Researcher: The target is a bacterial SCP2 domain-containing protein: MDHKITKDEVLKRVSSKITEIGPIGGSINIIIKELGCFHIKDSQGKNIVACEEADADCTVTLSADLYQDILDHKTSGMMAFMQGQLSIDGDMSLAMKVGELIN

The starting antibody Fv, with each chain numbered sequentially, is: VH: EVQLVESGGGLVQPGGSLRLSCAASGFTLSNYFYHWVRQAPGKGLEWVASIYVPRGAPSYADSVKGRFTISADTSKNTAYLQMNSLRAEDTAVYYCARLDFEFISPFEIKLSSYWGQGTLVTVSS VL: DIQMTQSPSSLSASVGDRVTITCRASQSVDLTVAWYQQKPGSAPSLLIYSDTNLASGVPSRFSGSRSGTDFTLTISSLQPEDFATYYCQQSYFLTPTTFGQGTKVEIK

Backbone model:
Amino acid sequence: MDHKITKDEVLKRVSSKITEIGPIGGSINIIIKELGCFHIKDSQGKNIVACEEADADCTVTLSADLYQDILDHKTSGMMAFMQGQLSIDGDMSLAMKVGELIN
Amino acid sequence: EVQLVESGGGLVQPGGSLRLSCAASGFTLSNYFYHWVRQAPGKGLEWVASIYVPRGAPSYADSVKGRFTISADTSKNTAYLQMNSLRAEDTAVYYCARLDFEFISPFEIKLSSYWGQGTLVTVSS
Amino acid sequence: DIQMTQSPSSLSASVGDRVTITCRASQSVDLTVAWYQQKPGSAPSLLIYSDTNLASGVPSRFSGSRSGTDFTLTISSLQPEDFATYYCQQSYFLTPTTFGQGTKVEIK
């Protein structure tokens, strides 16, 4: 495997995606192990992202390898969650937004 | 052969508490949700709470957040709804539902839906 | 909670009629819709999940479709056992949420 996704590549992807979706109505942490936390917040109807840990309504945690497998369409966020490879803490209604942000 | 049986309904005064049970038997799949759905007399269906088993990830309707708690005990194949601070508008038949699913592929599931007969909760002075 | 506006609230139809029921979501987010049938005195039963998939054992005269935030249940040729109340339910895949108000289908 010659290429592994970097923190900057993830930030760039998520930053692009948050402009394409509507306001998420809350706050989400995406923790990609070995890369860090990506905090997404709906600020007055506009989604913003920062590379930081903050209190969030929903926190999703996955490995960098799993994230790459999802990007490569080898698995889905749904299958990963139900098989215990991805964890979700907090408001489950926001969990679907993670799928939009990381696909 | 599959069965869901609700119990624990009854008459209670406003501000009181009840615990509903949903006993499941005959099921074989390991990925499923329990749902509580209520229906006030002469009214439509209202989703109340859900829990994903095995991960124990609950969710709640805004109307019951902070008052109701859904849980599941996998060793007893039973889901529960703990209802506190009951109000007159909580009066309804409470259905337990179970959604079993299996993956056809990472992007497609086969889903089966099962419902109990319901248990009546009446909140009245 | 996202609102689901279901229409019509009731309709009268004859055996053999084509029946269409519509649900509209208050916001366009990543969601799917399920459709349920309920007969008096009985628990609901699932007809359609994920917008278009027929549940096991459901006759092919039932179909579901989606256009934007509009979701449609169609019964191509109404049968006597189809006189019931129908509900749409908005569901995020991991958690079901709001039901529509229901549509009662009655004998004309």
């Amino acid at each position: 495997m010659d290429h592994k996704i970097t923190k900057d590549e993830v930030l760039k992807r998520v930053s692009s995606k948050i402009t394409e979706i509507g306001p998420i109505g809350g706050s989400i942490n995406i923790i990609i192990k070995e890369l860090g936390c990506f905090h997404i917040k709906d600020s007055q109807g506009k989604n913003i992202v920062a590379c930081e840990e903050a209190d969030a309504d929903c926190t999703v945690t996955l490995s960098a390898d799993l994230y790459q497998d999802i990007l490569d369409h080898k698995t889905s966020g749904m299958m990963a969650f139900m098989q215990g490879q991805l964890s979700i803490d907090g408001d489950m209604s926001l969990a679907m937004k993670v799928g939009e942000l990381i696909n | 052969e599959v069965q869901l049986v609700e119990s624990g309904g009854g008459l209670v005064q406003p501000g009181g508490s009840l615990r509903l049970s949903c006993a499941a038997s005959g099921f074989t799949l390991s990925n499923y949700f329990y749902h509580w759905v209520r229906q006030a007399p002469g009214k439509g269906l209202e989703w109340v709470a859900s829990i994903y088993v095995p991960r124990g990830a609950p969710s709640y309707a805004d109307s019951v957040k902070g008052r109701f708690t859904i849980s599941a005990d996998t060793s007893k194949n039973t889901a529960y709804l703990q209802m506190n601070s009951l109000r007159a508008e909580d009066t309804a038949v409470y259905y337990c539902a179970r959604l079993d699913f299996e993956f056809i592929s990472p992007f497609e599931i086969k889903l089966s839906s099962y419902w109990g007969q319901g248990t009546l909760v009446t909140v009245s002075s | 909670d996202i609102q689901m506006t279901q229409s019509p609230s009731s309709l009268s139809a004859s055996v053999g009629d084509r029946v269409t029921i519509t649900c509209r979501a208050s916001q366009s987010v990543d969601l799917t819709v399920a459709w349920y049938q309920q007969k008096p005195g009985s628990a609901p039963s699932l007809l359609i999940y994920s917008d278009t998939n027929l549940a096991s054992g459901v006759p092919s005269r039932f179909s579901g479709s989606r256009s934007g935030t509009d979701f449609t249940l169609t019964i191509s040729s109404l049968q006597p056992e189809d006189f019931a109340t129908y509900y749409c339910q908005q569901s995020y895949f991991l958690t079901p949420t709001t039901f529509g108000q229901g549509t009662k289908v009655e004998i004309k």

Modeller: The structures and changes in binding discussed here all come from computation, not measurement.

Researcher: The first trial swaps VH phenylalanine 107 to leucine and VL tyrosine 92 to asparagine. What happens?

Modeller: VH Phe107 rests against the target's His73, Thr75 and Ser76, and VL Tyr92 against its Met96. Predicted binding is about the same, so the baseline stays. Leu107 keeps only Thr75, and Asn92 grazes Met78 and Met96. Other VH contacts rearrange, with Phe103 trading Met78 for Gln83 and Ile109 reaching Met79, which may offset the smaller side chains.

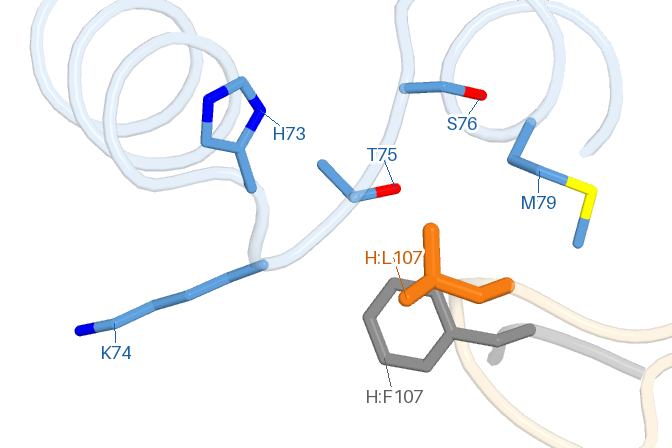
VH phenylalanine 107 to leucine near target His73, Lys74, Thr75, Ser76 and Met79, with the old side chain (laid onto the new pose) gray, the new one orange and target residues blue. Each close-up shows one of several predicted models, with close polar atoms joined by dashes; the description keeps to bonds found in a majority of the models.

Researcher: What about VH serine 30 to aspartate?

Modeller: Ser30 has no steady contact with the target. The calculation is indifferent to the swap, and it is not kept. Asp30 finds no partner either, so its charge probably has little to act on.

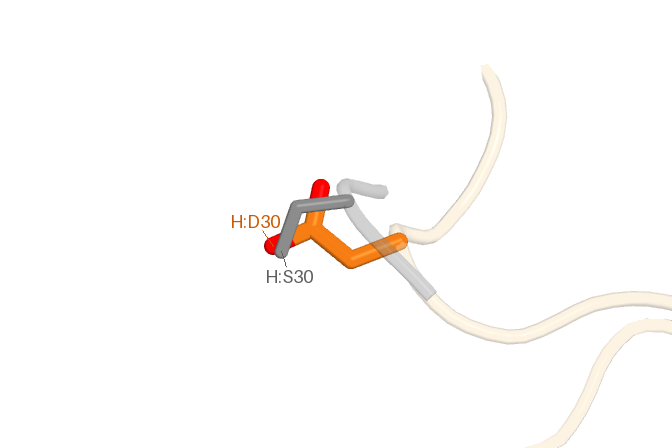
VH serine 30 to aspartate, with no target residue close enough to draw.

Researcher: And VH phenylalanine 103 to glycine?

Modeller: Phe103, in CDR-H3, lies against the target's Met78, Met79 and Met82. The variant is predicted to bind far worse. It has no reliable pose, so its contacts are unknown. Methionines are flexible and mould well around aromatic rings; glycine presumably leaves them uncovered and may loosen the loop too.

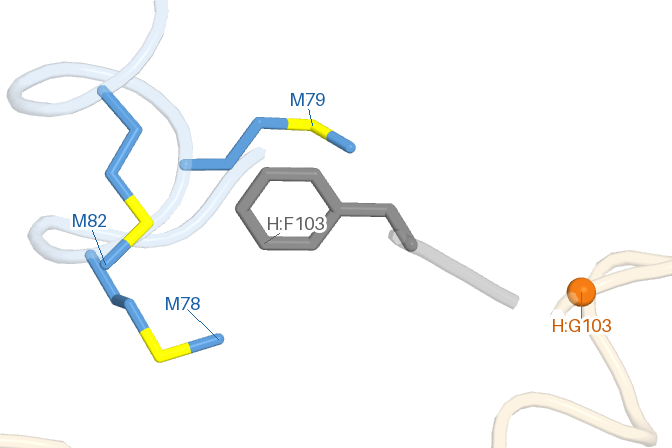
VH phenylalanine 103 to glycine, laid onto the earlier pose beside target Met78, Met79 and Met82.

Researcher: Suppose the swap is VH phenylalanine 103 to isoleucine instead.

Modeller: The same methionine contacts are at stake. This is disfavored by the calculation, though less heavily than glycine, and the pose is again uncertain. Isoleucine is hydrophobic but shorter and branched, so in this baseline it may not fill the ring's place.

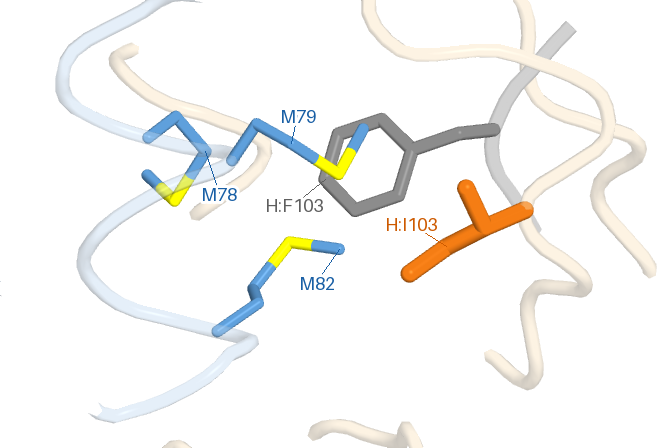
VH phenylalanine 103 to isoleucine, with target Met78, Met79 and Met82.

Researcher: How does VH arginine 55 to glycine fare?

Modeller: Arg55, in CDR-H2, leans on the target's Phe81. Predicted binding is worse, and no dependable pose emerges. Arginine can lie along an aromatic ring while donating hydrogen bonds from its tip, and glycine's side chain offers neither, which could explain the loss.

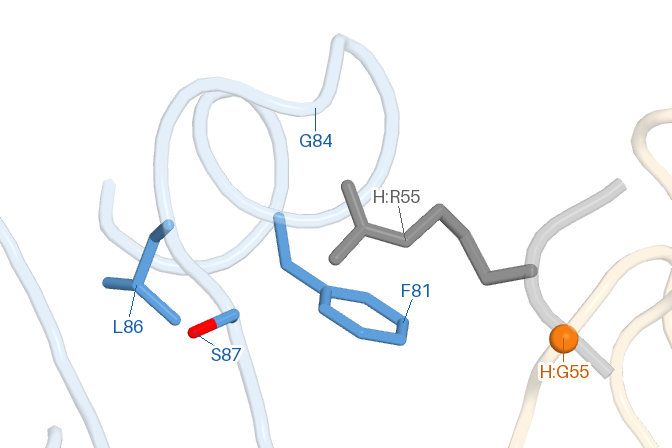
VH arginine 55 to glycine, laid onto the earlier pose near target Phe81, Gly84, Leu86 and Ser87.

Researcher: Take VH phenylalanine 33 to valine together with VH serine 105 to arginine.

Modeller: Phe33 contacts the target's Met82, while Ser105 only brushes its Met79. The calculation strongly disfavors the pair and cannot place the antibody with confidence. Valine may be too short to reach Met82, or a bulky charge may sit badly beside Met79. The trial cannot separate these.

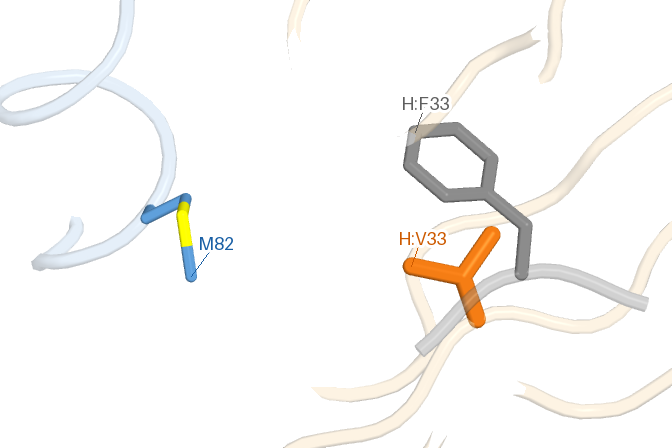
VH phenylalanine 33 to valine, with target Met82.

Researcher: What do VH proline 58 to threonine and VL threonine 95 to methionine do?

Modeller: VH Pro58 just grazes the target's Met92, and VL Thr95 has no lasting contact. This design is predicted to bind better and becomes the baseline. Thr58 forms a backbone-to-backbone hydrogen bond with Met92, Met95 settles against Met92 and Met96, and VH Arg55 gains a hydrogen bond to the target's Leu86 backbone. Replacing proline frees a backbone NH, and methionine adds nonpolar reach, so either swap could contribute.

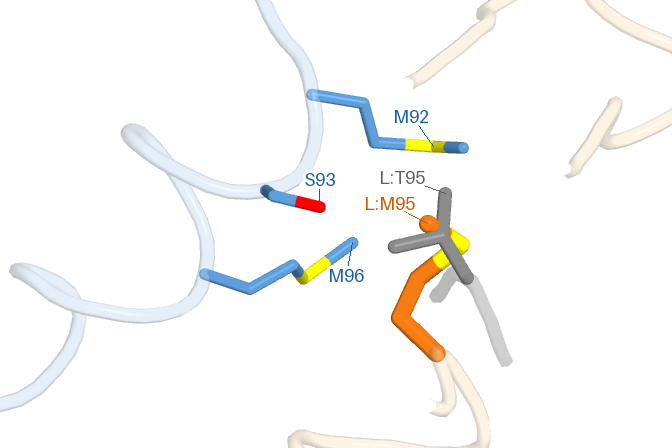
VL threonine 95 to methionine, with target Met92, Ser93 and Met96.

Researcher: On that baseline, what about VH arginine 55 to leucine and VH phenylalanine 107 to serine?

Modeller: Arg55 now lies against the target's Phe81 and hydrogen-bonds to the backbone of Phe81 and Leu86. Phe107 covers His73, Thr75 and Ser76. The pair is heavily disfavored by the calculation, with no trustworthy pose. Leucine cannot make those bonds and serine covers little surface, so both losses may matter.

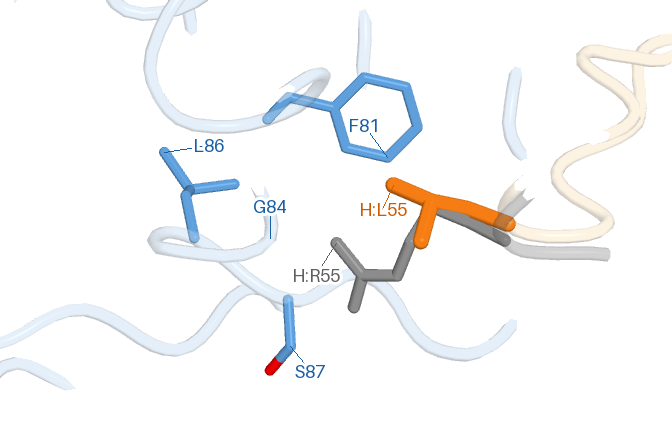
VH arginine 55 to leucine, with target Phe81, Gly84, Leu86 and Ser87.

Researcher: This trial combines VH phenylalanine 103 to isoleucine with VL proline 96 to leucine. How does it go?

Modeller: VH Phe103 still meets the target's Met78, Met79 and Met82, whereas VL Pro96 holds no regular contact. The calculation favors the combination, and both swaps carry forward. The pose shifts: Ile103 meets Met79 and Gln83, and Leu96 reaches the target's Ser93, while VH Pro106 leaves Met79 and VH Phe107 leaves Ser76. Isoleucine was disfavored alone in the starting design, so its fit seems to depend on context, whether that is Leu96, the previously adopted swaps or both.

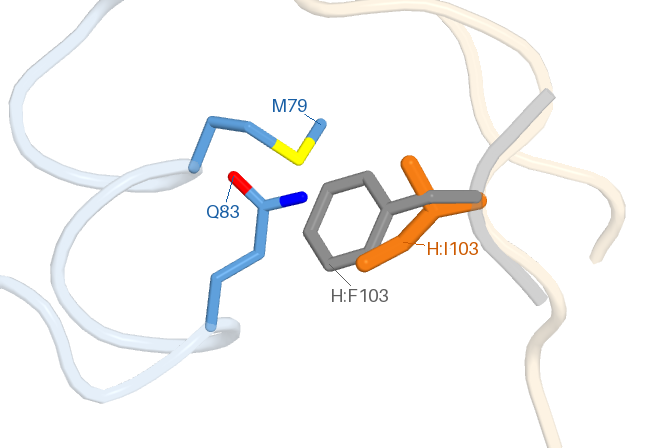
VH phenylalanine 103 to isoleucine, with the old binder laid onto the new pose beside target Met79 and Gln83.

Researcher: And VH glutamate 108 to leucine with VL tyrosine 92 to methionine?

Modeller: VH Glu108 has no steady partner on the target, and VL Tyr92 rests on its Met96. Together the swaps are predicted to bind worse. Leu108 only skims Met79, and Met92 of VL keeps the Met96 contact. On the target's Met82, VH Ile109 arrives and VH Phe33 departs. That lost ring contact may be the cost, but neither swap can be singled out.

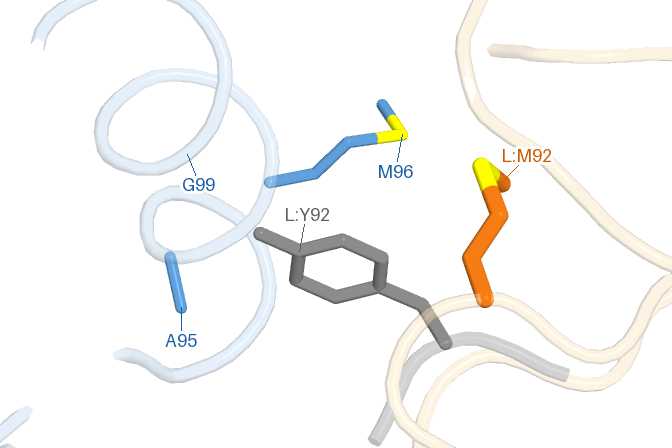
VL tyrosine 92 to methionine, with target Ala95, Met96 and Gly99.

Researcher: What comes of VH proline 106 to methionine?

Modeller: Pro106 sits against the target's Thr75. The swap is disfavored by the calculation. Met106 makes only glancing contact with Lys74 and Met79, VH Arg55 loses its hydrogen bonds to the Phe81 and Leu86 backbone, and VL Leu96 leaves Ser93. Such distant effects suggest that the rigid proline shapes CDR-H3 and thereby how the antibody sits.

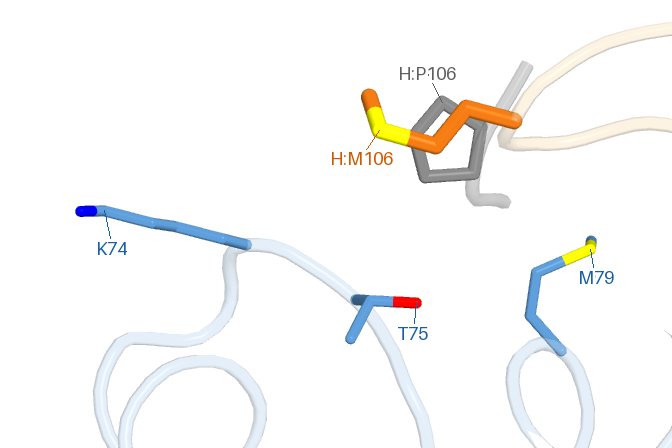
VH proline 106 to methionine, with target Lys74, Thr75 and Met79.

Researcher: How about VL leucine 31 to threonine?

Modeller: Leu31, in CDR-L1, makes no consistent contact with the target. The variant is predicted to bind far better and is the new baseline. Thr31 has no steady contact either, but VH Phe33 gains the target's Phe81, VH Ile109 gains Met79, and VH Lys65 in the framework forms a salt bridge with Asp91. Meanwhile VH Arg55 gives up its bonds to the Phe81 and Leu86 backbone, so those are apparently dispensable, and VH Pro106 leaves Thr75. The effect looks indirect, perhaps through loop shape; the contacts don't reveal how.

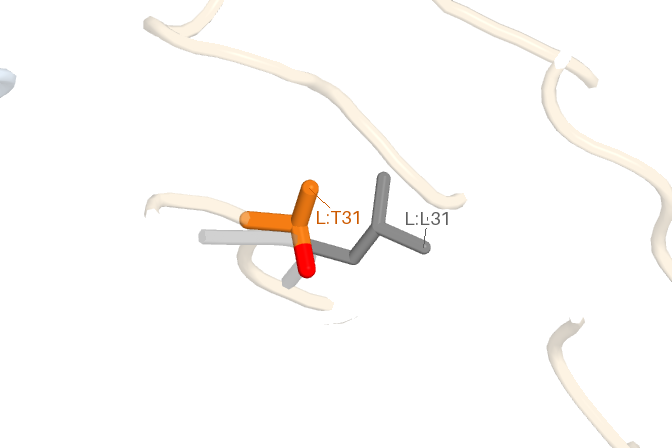
VL leucine 31 to threonine, with no target residue near enough to show.

Researcher: What does VH serine 112 to arginine do?

Modeller: Ser112, in CDR-H3, also lacks a steady target contact. Predicted binding is much worse. Arg112 finds no partner, and although VH Arg55 returns to the target's Phe81, VH Phe33 loses Phe81, VH Ser59 loses Met92 and the salt bridge to Asp91 breaks. A large charged side chain may disturb the loop's base, though no direct contact explains it.

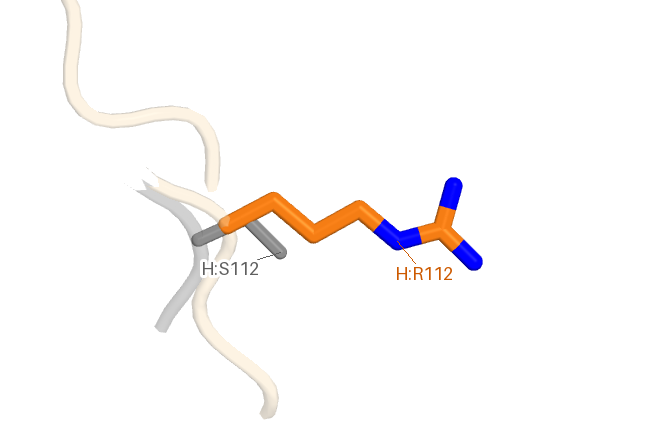
VH serine 112 to arginine, with the old binder laid onto the new pose and no target residue within drawing range.

Researcher: Consider VH tyrosine 52 to phenylalanine plus VL valine 29 to isoleucine.

Modeller: VH Tyr52 lies against the target's Phe81 and Met82 and hydrogen-bonds to the Met82 backbone. VL Val29 touches its Asn103. The calculation disfavors this by a wide margin. Phe52 retains only Phe81, and Ile29 just brushes Glu100. VL Asp30 also loses its hydrogen bond to the Met78 backbone, and VL Tyr92 leaves Met92. The missing tyrosine hydroxyl is a plausible cause, but so is a disturbed CDR-L1.

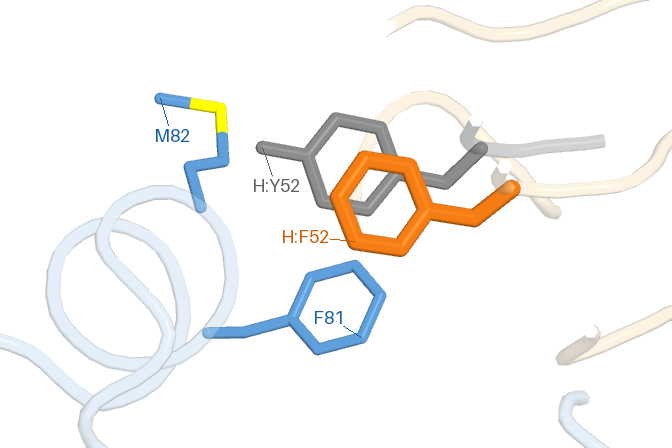
VH tyrosine 52 to phenylalanine, with target Phe81 and Met82.

Researcher: What about VL aspartate 30 to tyrosine and VL methionine 95 to threonine?

Modeller: Asp30 sits against the target's Gly77 and Met78, bonding to the Met78 backbone, and Met95 contacts its Phe81 and Met92. This variant is predicted to bind far worse. The pose moves, with Tyr30 over at Glu100 and Asn103 and Thr95 only skimming Met78, Met92 and Met96. VH Tyr52 loses its hydrogen bond, and VH Phe33 and Ala57 leave Phe81, with Ala57 moving to Met92. Aspartate suits exposed backbone NH groups at a helix start, and methionine reaches further than threonine, so either swap could be responsible.

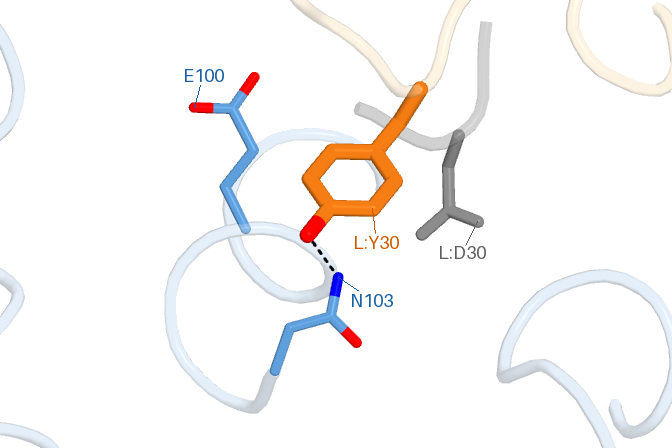
VL aspartate 30 to tyrosine, with the old binder laid onto the new pose beside target Glu100 and Asn103.

Researcher: And VH phenylalanine 33 to leucine with VH serine 59 to aspartate?

Modeller: Phe33 spans the target's Phe81 and Met82, and Ser59 touches its Met92. The pair is strongly disfavored by the calculation, and its pose is unreliable. Leucine may cover less than the ring, while aspartate might be repelled by the target's nearby Asp91. Both Phe33 replacements fare badly, but each comes with another swap.

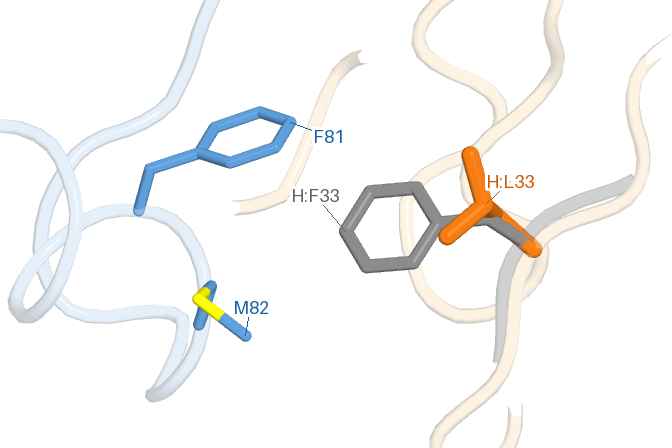
VH phenylalanine 33 to leucine, laid onto the earlier pose with target Phe81 and Met82.

Researcher: How do VH tyrosine 52 to phenylalanine and VH isoleucine 103 to phenylalanine fare together?

Modeller: Tyr52 has its contacts with the target's Phe81 and Met82, including the hydrogen bond, and Ile103 meets Met79 and Gln83. The prediction is for much worse binding. Phe52 keeps Met82 without the bond. Phe103 regains Met78, Met79 and Met82, and VH Pro106 again bonds to Ser76, yet VH Phe33 loses Phe81, VH Phe107 loses Lys74 and VH Ile109 loses Met79. Both trials removing the Tyr52 hydroxyl fall sharply, which suggests it matters, though neither isolates it.

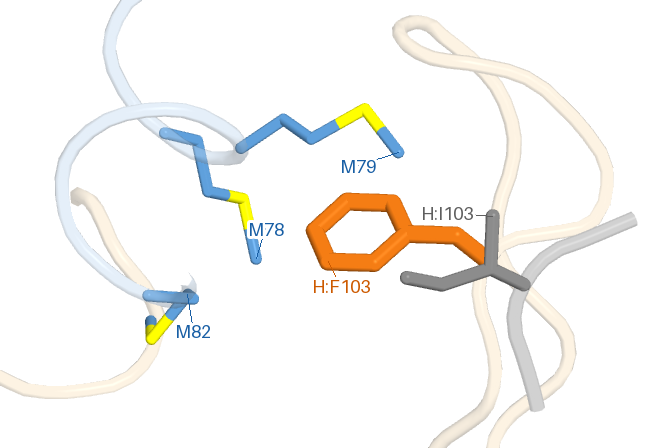
VH isoleucine 103 to phenylalanine, with the old binder laid onto the new pose beside target Met78, Met79 and Met82.

Researcher: Which design is best overall?

Modeller: The one carrying VH Thr58 and Ile103 with VL Thr31, Met95 and Leu96. It is predicted to bind far better than the start, and its modelled interface is confident: VH: EVQLVESGGGLVQPGGSLRLSCAASGFTLSNYFYHWVRQAPGKGLEWVASIYVPRGATSYADSVKGRFTISADTSKNTAYLQMNSLRAEDTAVYYCARLDFEIISPFEIKLSSYWGQGTLVTVSS VL: DIQMTQSPSSLSASVGDRVTITCRASQSVDTTVAWYQQKPGSAPSLLIYSDTNLASGVPSRFSGSRSGTDFTLTISSLQPEDFATYYCQQSYFLMLTTFGQGTKVEIK

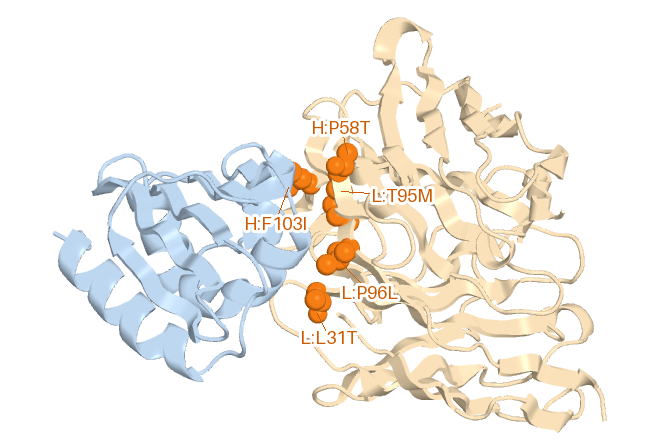
The whole final complex, with the target pale blue, the binder pale orange and side chains that differ from the start as orange spheres.

Researcher: So what does this target want from a binder?

Modeller: The predictions favor nonpolar cover for its helical, methionine-rich face. Target Phe81 and Met82 are central, met by aromatic VH Phe33, Tyr52 and Phe101 and VL Phe93. Target Met79 takes hydrophobic VH Ile103 and Ile109, with the best shape at 103 depending on context. Target Met92 and Met96 suit large CDR-L3 side chains such as VL Tyr92, Met95 and Leu96.

They also favor designs with well-placed polar anchors: VH Tyr52 bonding to the Met82 backbone, VL Asp30 to the Met78 backbone, and VH Lys65 pairing with Asp91. Away from direct contact, VL 31 does much better as threonine than leucine.

The calculation argues against glycine at VH 55 or 103, methionine for VH Pro106 and arginine at VH 112. On evidence from paired swaps only, it also argues against shrinking VH Phe33 or replacing VH Tyr52 and VL Asp30.